# Reshaping a nanobody against CheW

A glutamate sits between a valine and an arginine on a strand of CheW, the purine-binding chemotaxis protein from Betaproteobacteria that is our target. The surrounding site mixes charged side chains with a generous supply of valines. Every structure and binding effect described here is inferred by computation, and none is observed in an experiment.

The target sequence is: MAEFKPRGLVVWTLGPLRCALRVGVVERVVPAMELTPLPHAPGSVSGIVNVQGRVIAVIDMRARFGLPERDLQLGDQMLLAHTARRWIGFFVDAVQGVVDEPDQAMVPASDIGAPMSSIAGVVKLADGLILIQDLDRLLSGDEELDLDAALAEHES

The starting nanobody, 125 residues long, is: QVQLQESGGGLVQAGGSLRLSCAASGHTSSIKIMGWFRQAPGKEREFVGAIYVSLGVTSYADSVKDRFTISRDNAKNTVYLEMNNLKPEDTAVYYCAANHSEDSVLRGEDEVDYWGQGTQVTVSS

Predicted starting complex, target first:
Amino acid sequence: MAEFKPRGLVVWTLGPLRCALRVGVVERVVPAMELTPLPHAPGSVSGIVNVQGRVIAVIDMRARFGLPERDLQLGDQMLLAHTARRWIGFFVDAVQGVVDEPDQAMVPASDIGAPMSSIAGVVKLADGLILIQDLDRLLSGDEELDLDAALAEHES
Amino acid sequence: QVQLQESGGGLVQAGGSLRLSCAASGHTSSIKIMGWFRQAPGKEREFVGAIYVSLGVTSYADSVKDRFTISRDNAKNTVYLEMNNLKPEDTAVYYCAANHSEDSVLRGEDEVDYWGQGTQVTVSS
């Protein structure tokens, strides 16, 4: 059995939710910025940003969690993260820090009948639950194709 | 091939504040996490907090949460520990620590690739 090595979890908030990503998939945390519209993008994509020459699609995570729309506020942040296919971004209310991934507390999403396909699992900490995200499941295959086409048209 | 040098230790009264610095030199581009450990007399060295240098995101031990803040000067390869509301139990030698691993944590001594020499912090009652 391979020795379990604890991984850092970047913890962030979105409305009443606490979410996390493994630190290895987070590329950058930046102040929230205005988006450029991307014509013909899938509805789950709010727009794009250009970060140091890289065009990055920004996913509407509030909509994905069924949360109400909210205007950007001072102190809002954007996470830039890497999926297997690309960099993506999304707004968060705040990044809280890095915690250790618990070695035994994660409940896989399959065990809880998760309504949101992007959840890998849930961990319980002393002060509440954290939803572990799987960014590779944010977009469907069709959405990935539509995004590819929209980005190619933008760059042409 | 990385050297860490702490500074800023000293004597301070309970309730006071102190700022420690850790300057990294050598092959610093390979460092992914920097942080602080401390060792009180007769006790084992314990984790205080860390910063993921490229992300700017921090982690803290429960005992110092909300009182200590770690920050980084990107231009100088220097990490700071701002210690507020100091208590006598914070008295210890404080060590700067660093590692190369982006996917792990910096929590135990076995995860540390480089250590500083330490700086004494004494909190009088």
């Amino acid at each position: 059995m391979a020795e379990f090595k604890p991984r850092g979890l970047v913890v962030w908030t979105l409305g009443p939710l606490r979410c996390a990503l493994r630190v290895g998939v987070v590329e950058r945390v930046v102040p929230a910025m205005e988006l450029t519209p991307l014509p013909h993008a899938p509805g789950s994509v709010s727009g794009i940003v250009n970060v140091q020459g890289r065009v990055i699609a920004v996913i509407d995570m509030r909509a994905r969690f069924g949360l109400p729309e909210r205007d950007l506020q001072l102190g809002d942040q954007m996470l830039l993260a890497h999926t297997a296919r690309r960099w993506i971004g999304f707004f968060v209310d705040a990044v809280q820090g890095v915690v250790d991934e618990p070695d035994q507390a994660m409940v896989p999403a399959s065990d809880i009948g998760a309504p949101m396909s992007s959840i890998a699992g849930v961990v319980k900490l002393a002060d509440g639950l954290i939803l572990i995200q799987d960014l590779d499941r944010l977009l469907s295959g069709d959405e990935e194709l539509d995004l590819d086409a929209a980005l190619a048209e933008h760059e042409s | 091939q990385v050297q860490l040098q702490e500074s800023g230790g000293g004597l301070v009264q309970a309730g006071g504040s102190l700022r420690l610095s850790c300057a990294a030199s050598g092959h610093t581009s390979s460092i992914k996490i920097m942080g602080w450990f401390r060792q009180a007399p007769g006790k084992e060295r314990e984790f205080v907090g860390a910063i993921y240098v490229s992300l700017g995101v921090t982690s803290y031990a429960d005992s110092v949460k909300d009182r200590f803040t770690i920050s980084r000067d990107n231009a100088k390869n220097t990490v700071y520990l701002e210690m507020n509301n100091l208590k006598p139990e914070d008295t210890a030698v404080y060590y700067c620590a660093a590692n190369h691993s982006e996917d792990s944590v910096l929590r135990g001594e076995d995860e540390v690739d480089y250590w500083g020499q330490g700086t004494q912090v004494t909190v009088s009652s």

Residues are numbered sequentially along each chain, without an antibody numbering scheme. Each variant is built on and compared with the reference, the best design so far. At first this is the starting nanobody, which has no reliable placement on the target.

## Y52F

What happens if the binder's Y52, in CDR2, loses its hydroxyl before it has any known partner? The variant is a poorer predicted binder and is dropped. Its placement is just as uncertain, so no contact explains the difference.

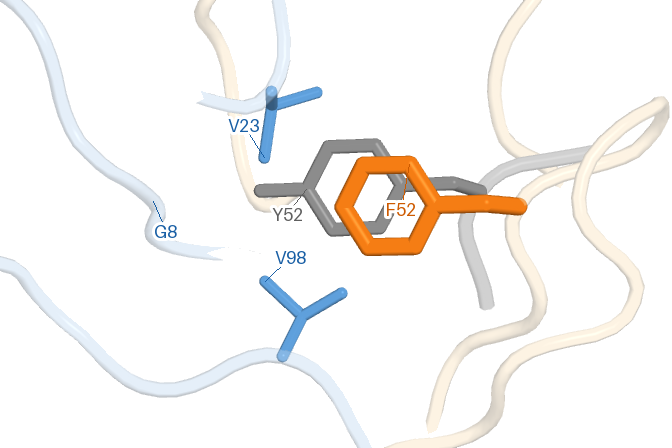
Y52F is shown near target G8, V23 and V98, with the old side chain in gray, the new one in orange and target residues in blue. Only one of the repeated predictions is pictured each time, with dashes for its possible hydrogen bonds; the description keeps to bonds found in a majority of the models.

## Y52M/V57L/T58F

How does CDR2 respond to hydrophobic replacements at three positions, none with established contacts? The modelled interaction gets weaker, and the starting design remains the reference. There is still no dependable pose, and the mutations cannot be judged separately.

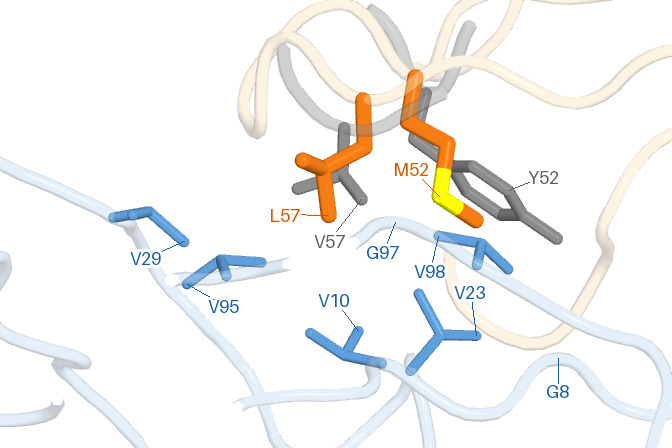
V57L and Y52M are shown with target residues including V10, V23 and V98.

## S54R

The binder's S54, also in CDR2, has no defined partner either. What does a long, positively charged side chain do here? S54R is predicted to improve binding and becomes the reference.

The nanobody now has a credible pose, in which R54 hydrogen-bonds to the backbone of target V26 and E27 and rests against E27. Arginine probably supplies reach and hydrogen-bond donors that serine cannot match.

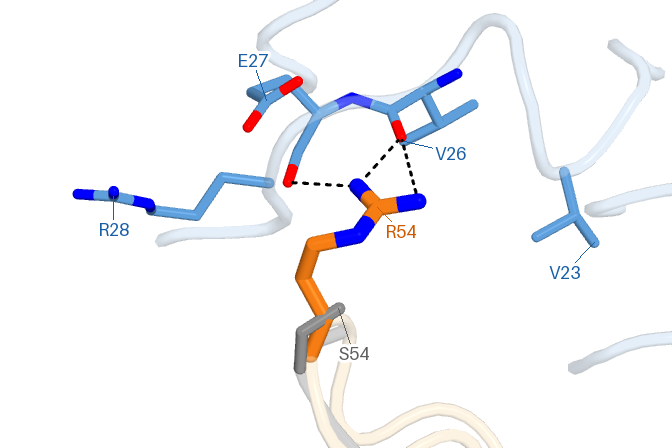
S54R is shown with target V23, V26, E27 and R28.

## G108R

Does arginine have a similar effect in CDR3, where the binder's G108 makes no consistent contact? G108R is predicted to be tolerated, with essentially no change, and is not kept. R108 finds no steady partner either, which may be why it matters so little.

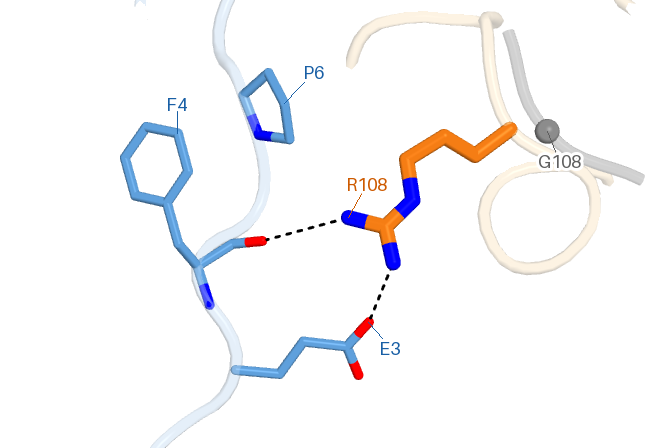
G108R is shown with target E3, F4 and P6.

## R54H/S59V/E102V

In the reference, R54 bonds to the target backbone, S59 lies against target V98, and E102 grazes target V23. What follows from a histidine and two valines in their places? The modelled interface deteriorates sharply, and the variant is discarded.

No trustworthy pose remains. Histidine is shorter than arginine and usually neutral, so it may miss the backbone around target E27, although either valine could also contribute.

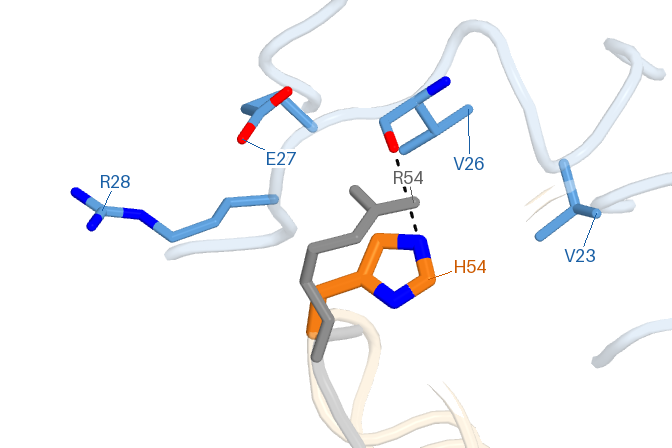
R54H is shown with target V23, V26, E27 and R28.

## R54N/L55F/S59A

Between R54 at target E27 and S59 at target V98, the binder's L55 leans on target V26 and R28. How does the loop fare with an amide at 54, a ring at 55 and alanine at 59? This is a far poorer predicted binder, so the reference stands.

The placement becomes uncertain. Lost reach and charge at 54 or extra bulk at 55 are plausible causes, but neither is isolated.

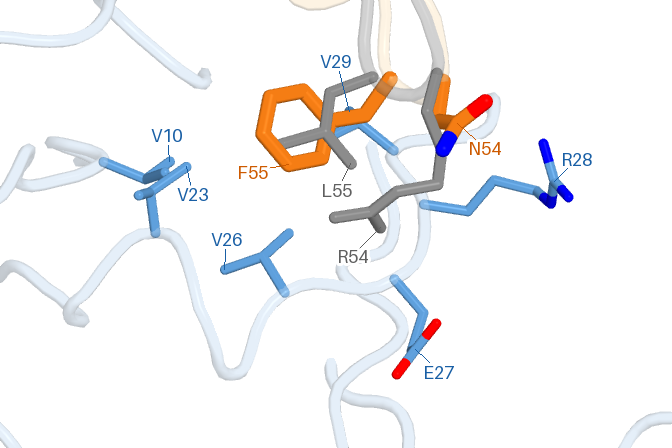
L55F and R54N are shown with target residues including V26, E27 and R28.

## R54V/T58Y/S59V

The binder's T58 shares a backbone-to-backbone hydrogen bond with target V98, which S59 also touches. What if both change along with R54 and its bonds near target E27? The combination is predicted to impair binding severely and is set aside.

Again the pose is unresolved. A valine side chain cannot donate the hydrogen bonds of R54, and the other mutations may disturb the backbone pairing.

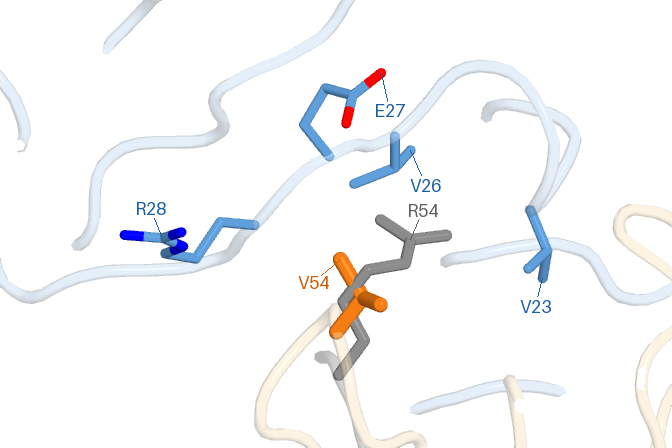
R54V is shown with target V23, V26, E27 and R28.

## L55F/S59A/R107N

Suppose R54 stays, while L55 (against target V26 and R28), S59 (against target V98) and CDR3's R107 (salt-bridged to target D100) are replaced. What then? The modelled interaction gets much weaker, and the reference is unchanged.

R54 alone evidently cannot secure a pose. Asparagine cannot form the salt bridge, but L55F and S59A also appear together in an earlier unfavorable variant, so the cause stays open.

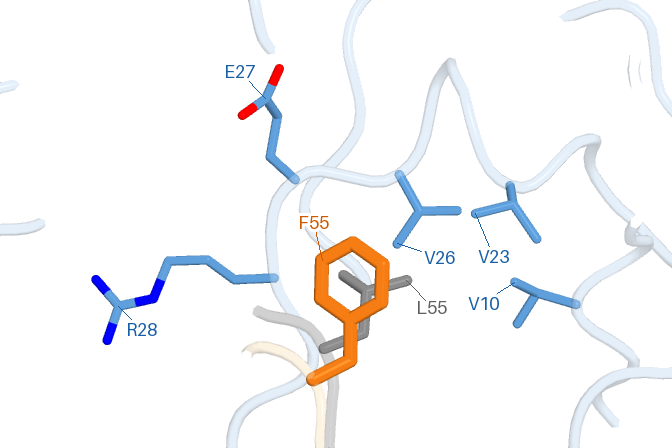
L55F is shown with target V10, V23, V26, E27 and R28.

## R54N/V105I

The binder's V105 only brushes target P6, R7, G8 and D100. What comes of enlarging it while asparagine replaces the backbone-bonding R54? The pair is predicted to be damaging and is not retained.

The model no longer settles on a placement. Since V105I is conservative, suspicion falls on position 54, though isoleucine is never tested alone.

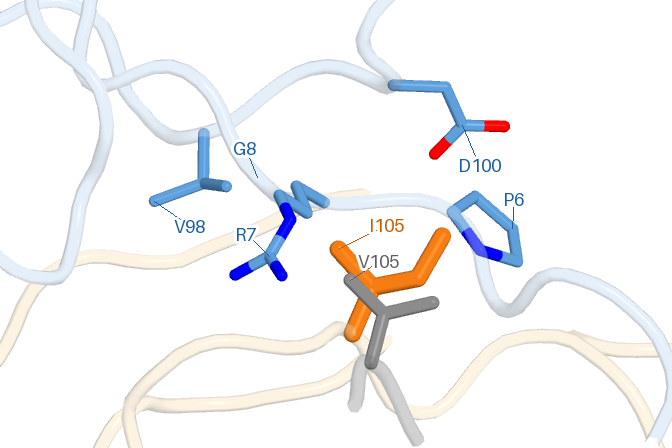
V105I is shown with target P6, R7, G8, V98 and D100.

## Y52F with R54 present

In the current reference, the binder's Y52 nestles against target V23 and V98. Does phenylalanine behave differently in this setting? The modelled interface deteriorates badly, and tyrosine stays.

The pose loses its definition even though the ring remains. The hydroxyl seems to matter, but no hydrogen bond from it to the target is seen, so the contacts leave this unexplained.

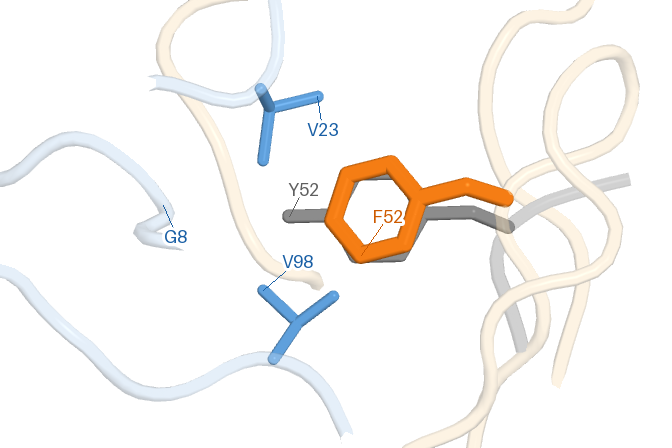
Y52F is shown with target G8, V23 and V98.

## R54E

What does reversing the charge do to R54, which bonds to the backbone of target V26 and E27? The modelled interaction gets weaker, and R54 is retained.

E54 makes no lasting contact. Its carboxylate cannot donate hydrogen bonds to backbone carbonyls and is probably repelled by target E27.

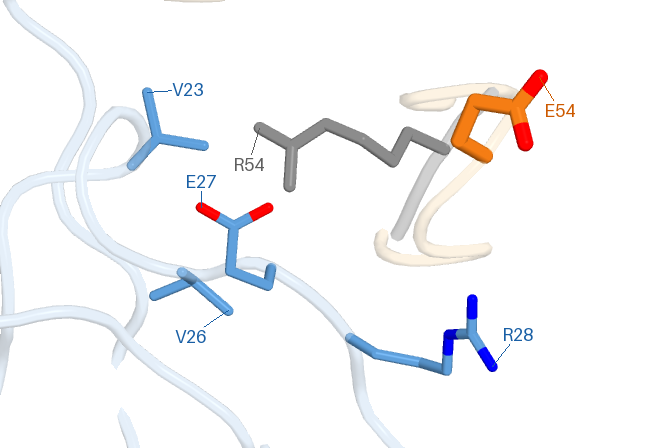
R54E is shown with target V23, V26, E27 and R28.

## L55N

The binder's L55 offers a nonpolar surface to target V26 and R28. How does a polar side chain of similar size compare? L55N is predicted to be advantageous and joins the reference.

N55 hydrogen-bonds to the backbone of target V23 and V26 and sits against V26 and E27. R54 trades its backbone bond and packing at E27 for a salt bridge with it, and gains backbone bonds to target V23 and G24. The binder's V57 loses touch with target V98. This patch apparently offers exposed backbone that an amide can satisfy and leucine cannot.

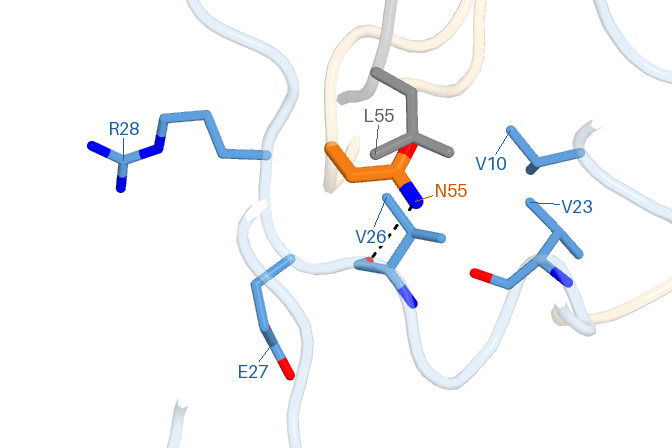
L55N is shown with target V10, V23, V26, E27 and R28.

## S104G

CDR3's S104 lightly touches target R7, G8 and V23. What is the effect of removing its side chain? The modelled interface improves, and G104 is carried forward.

The contacts hardly change, adding only a faint touch on target P6. Glycine may let the loop bend more comfortably, but that is conjecture.

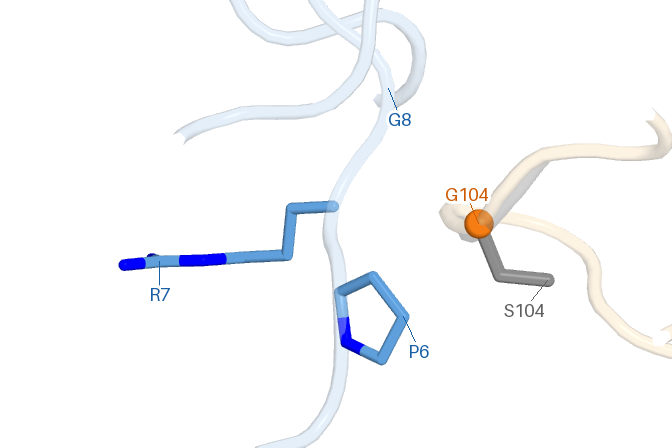
S104G is shown with target P6, R7 and G8.

## N99G/G108R/D110S

None of the binder's N99, G108 and D110 holds a steady contact. What happens when all three CDR3 positions change? The variant is a better predicted binder and takes over as the reference.

R108 now forms a salt bridge with target D100, while the binder's V105 stops resting on that aspartate. G99 and S110 have no consistent partners. The bridge is a tempting explanation, but G108R alone made no difference earlier, so its companions or the altered background may be needed.

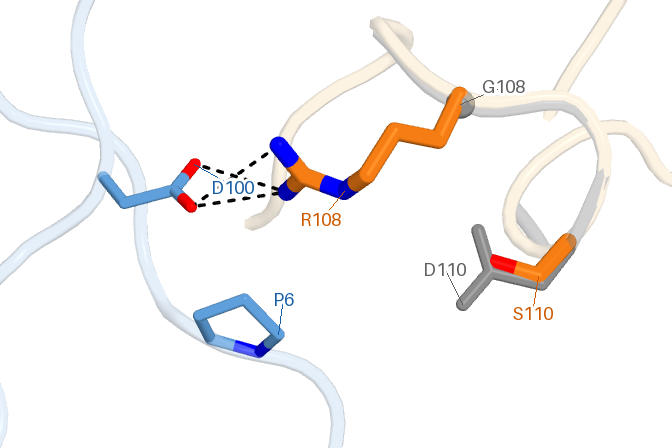
G108R and D110S are shown with target P6 and D100.

## R54K/R107H

By now R54 bonds to the backbone of target V23, G24 and V26 and pairs with E27, while R107 merely skims target V98. How do lysine and histidine fare in their places? The modelled interaction gets stronger, and both mutations are kept.

K54 preserves the E27 salt bridge and the G24 backbone bond, and lies against E27. H107 fits against target V98 and V99 and hydrogen-bonds to the V98 backbone and to D100. The binder's V105 also settles onto target P6. Lysine probably retains the necessary reach and charge while histidine fills an underused position, though their contributions cannot be separated.

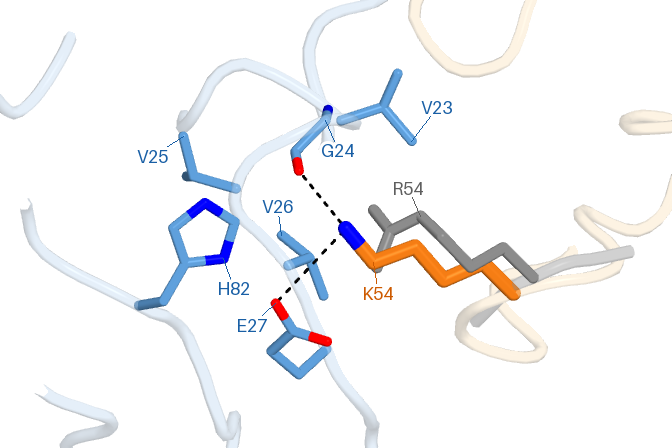
R54K is shown with target residues including G24, V26, E27 and H82.

## D103V

The binder's D103 lies along target R7, forms a salt bridge with it, and pairs its backbone with target G8. What does valine do here? D103V is predicted to be highly damaging and is rejected.

No reliable pose survives. Valine removes the charge partner of R7, and its branching may also disturb the backbone pairing.

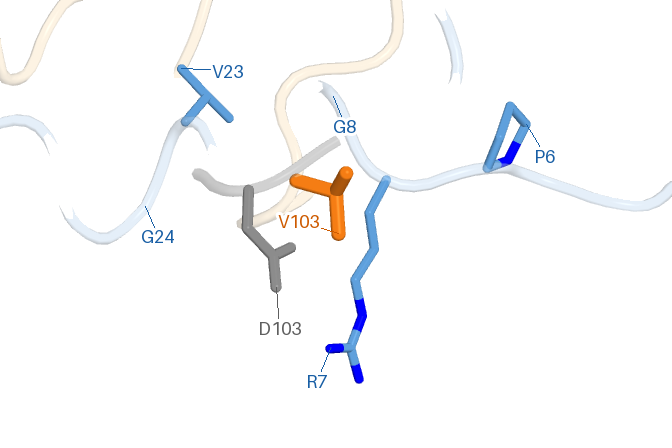
D103V, laid onto the earlier design's pose, is shown with target P6, R7, G8, V23 and G24.

## The resulting nanobody

The best design is the R54K/R107H variant, which differs from the start by S54K/L55N/N99G/S104G/R107H/G108R/D110S. It is a far better predicted binder than the starting nanobody, with a confidently modelled interface.

Its sequence is: QVQLQESGGGLVQAGGSLRLSCAASGHTSSIKIMGWFRQAPGKEREFVGAIYVKNGVTSYADSVKDRFTISRDNAKNTVYLEMNNLKPEDTAVYYCAAGHSEDGVLHRESEVDYWGQGTQVTVSS

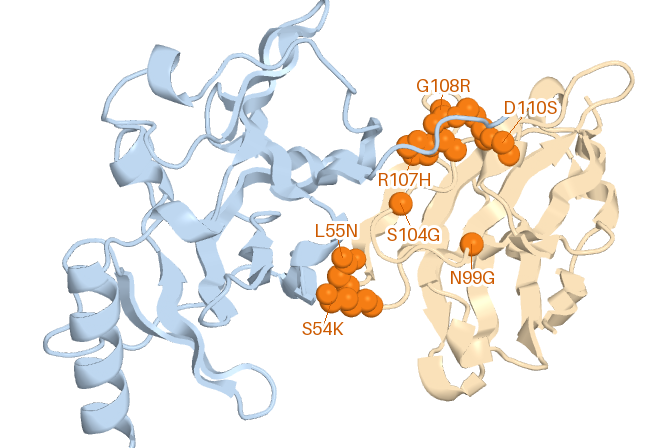
The whole final complex is shown with the target in pale blue, the binder in pale orange and the side chains that differ from the start as orange spheres.

## What CheW wants from a binder

In CDR2, the predictions favor a long, positive side chain at binder position 54, facing target E27, and asparagine at 55 to bond with the backbone of target V23 and V26. They favor tyrosine at 52, against target V23 and V98. Alongside, the binder's V57 meets target V10, and S59 lies against target G97 and V98, bonding to the V98 backbone.

In CDR3, they favor aspartate at 103, opposite target R7, and glycine at 104, with V105 resting on target P6. H107 and R108 engage target D100, H107 also covers target V98 and V99, and S110 hydrogen-bonds to target E3. These last three residues arrive in combinations, so their individual value is less certain.

The predictions argue against a short or acidic residue at 54, phenylalanine at 52 and valine at 103. Although the site is rich in valines, no variant that adds hydrophobic residues improves predicted binding. The models favor matching its charges and satisfying its exposed backbone.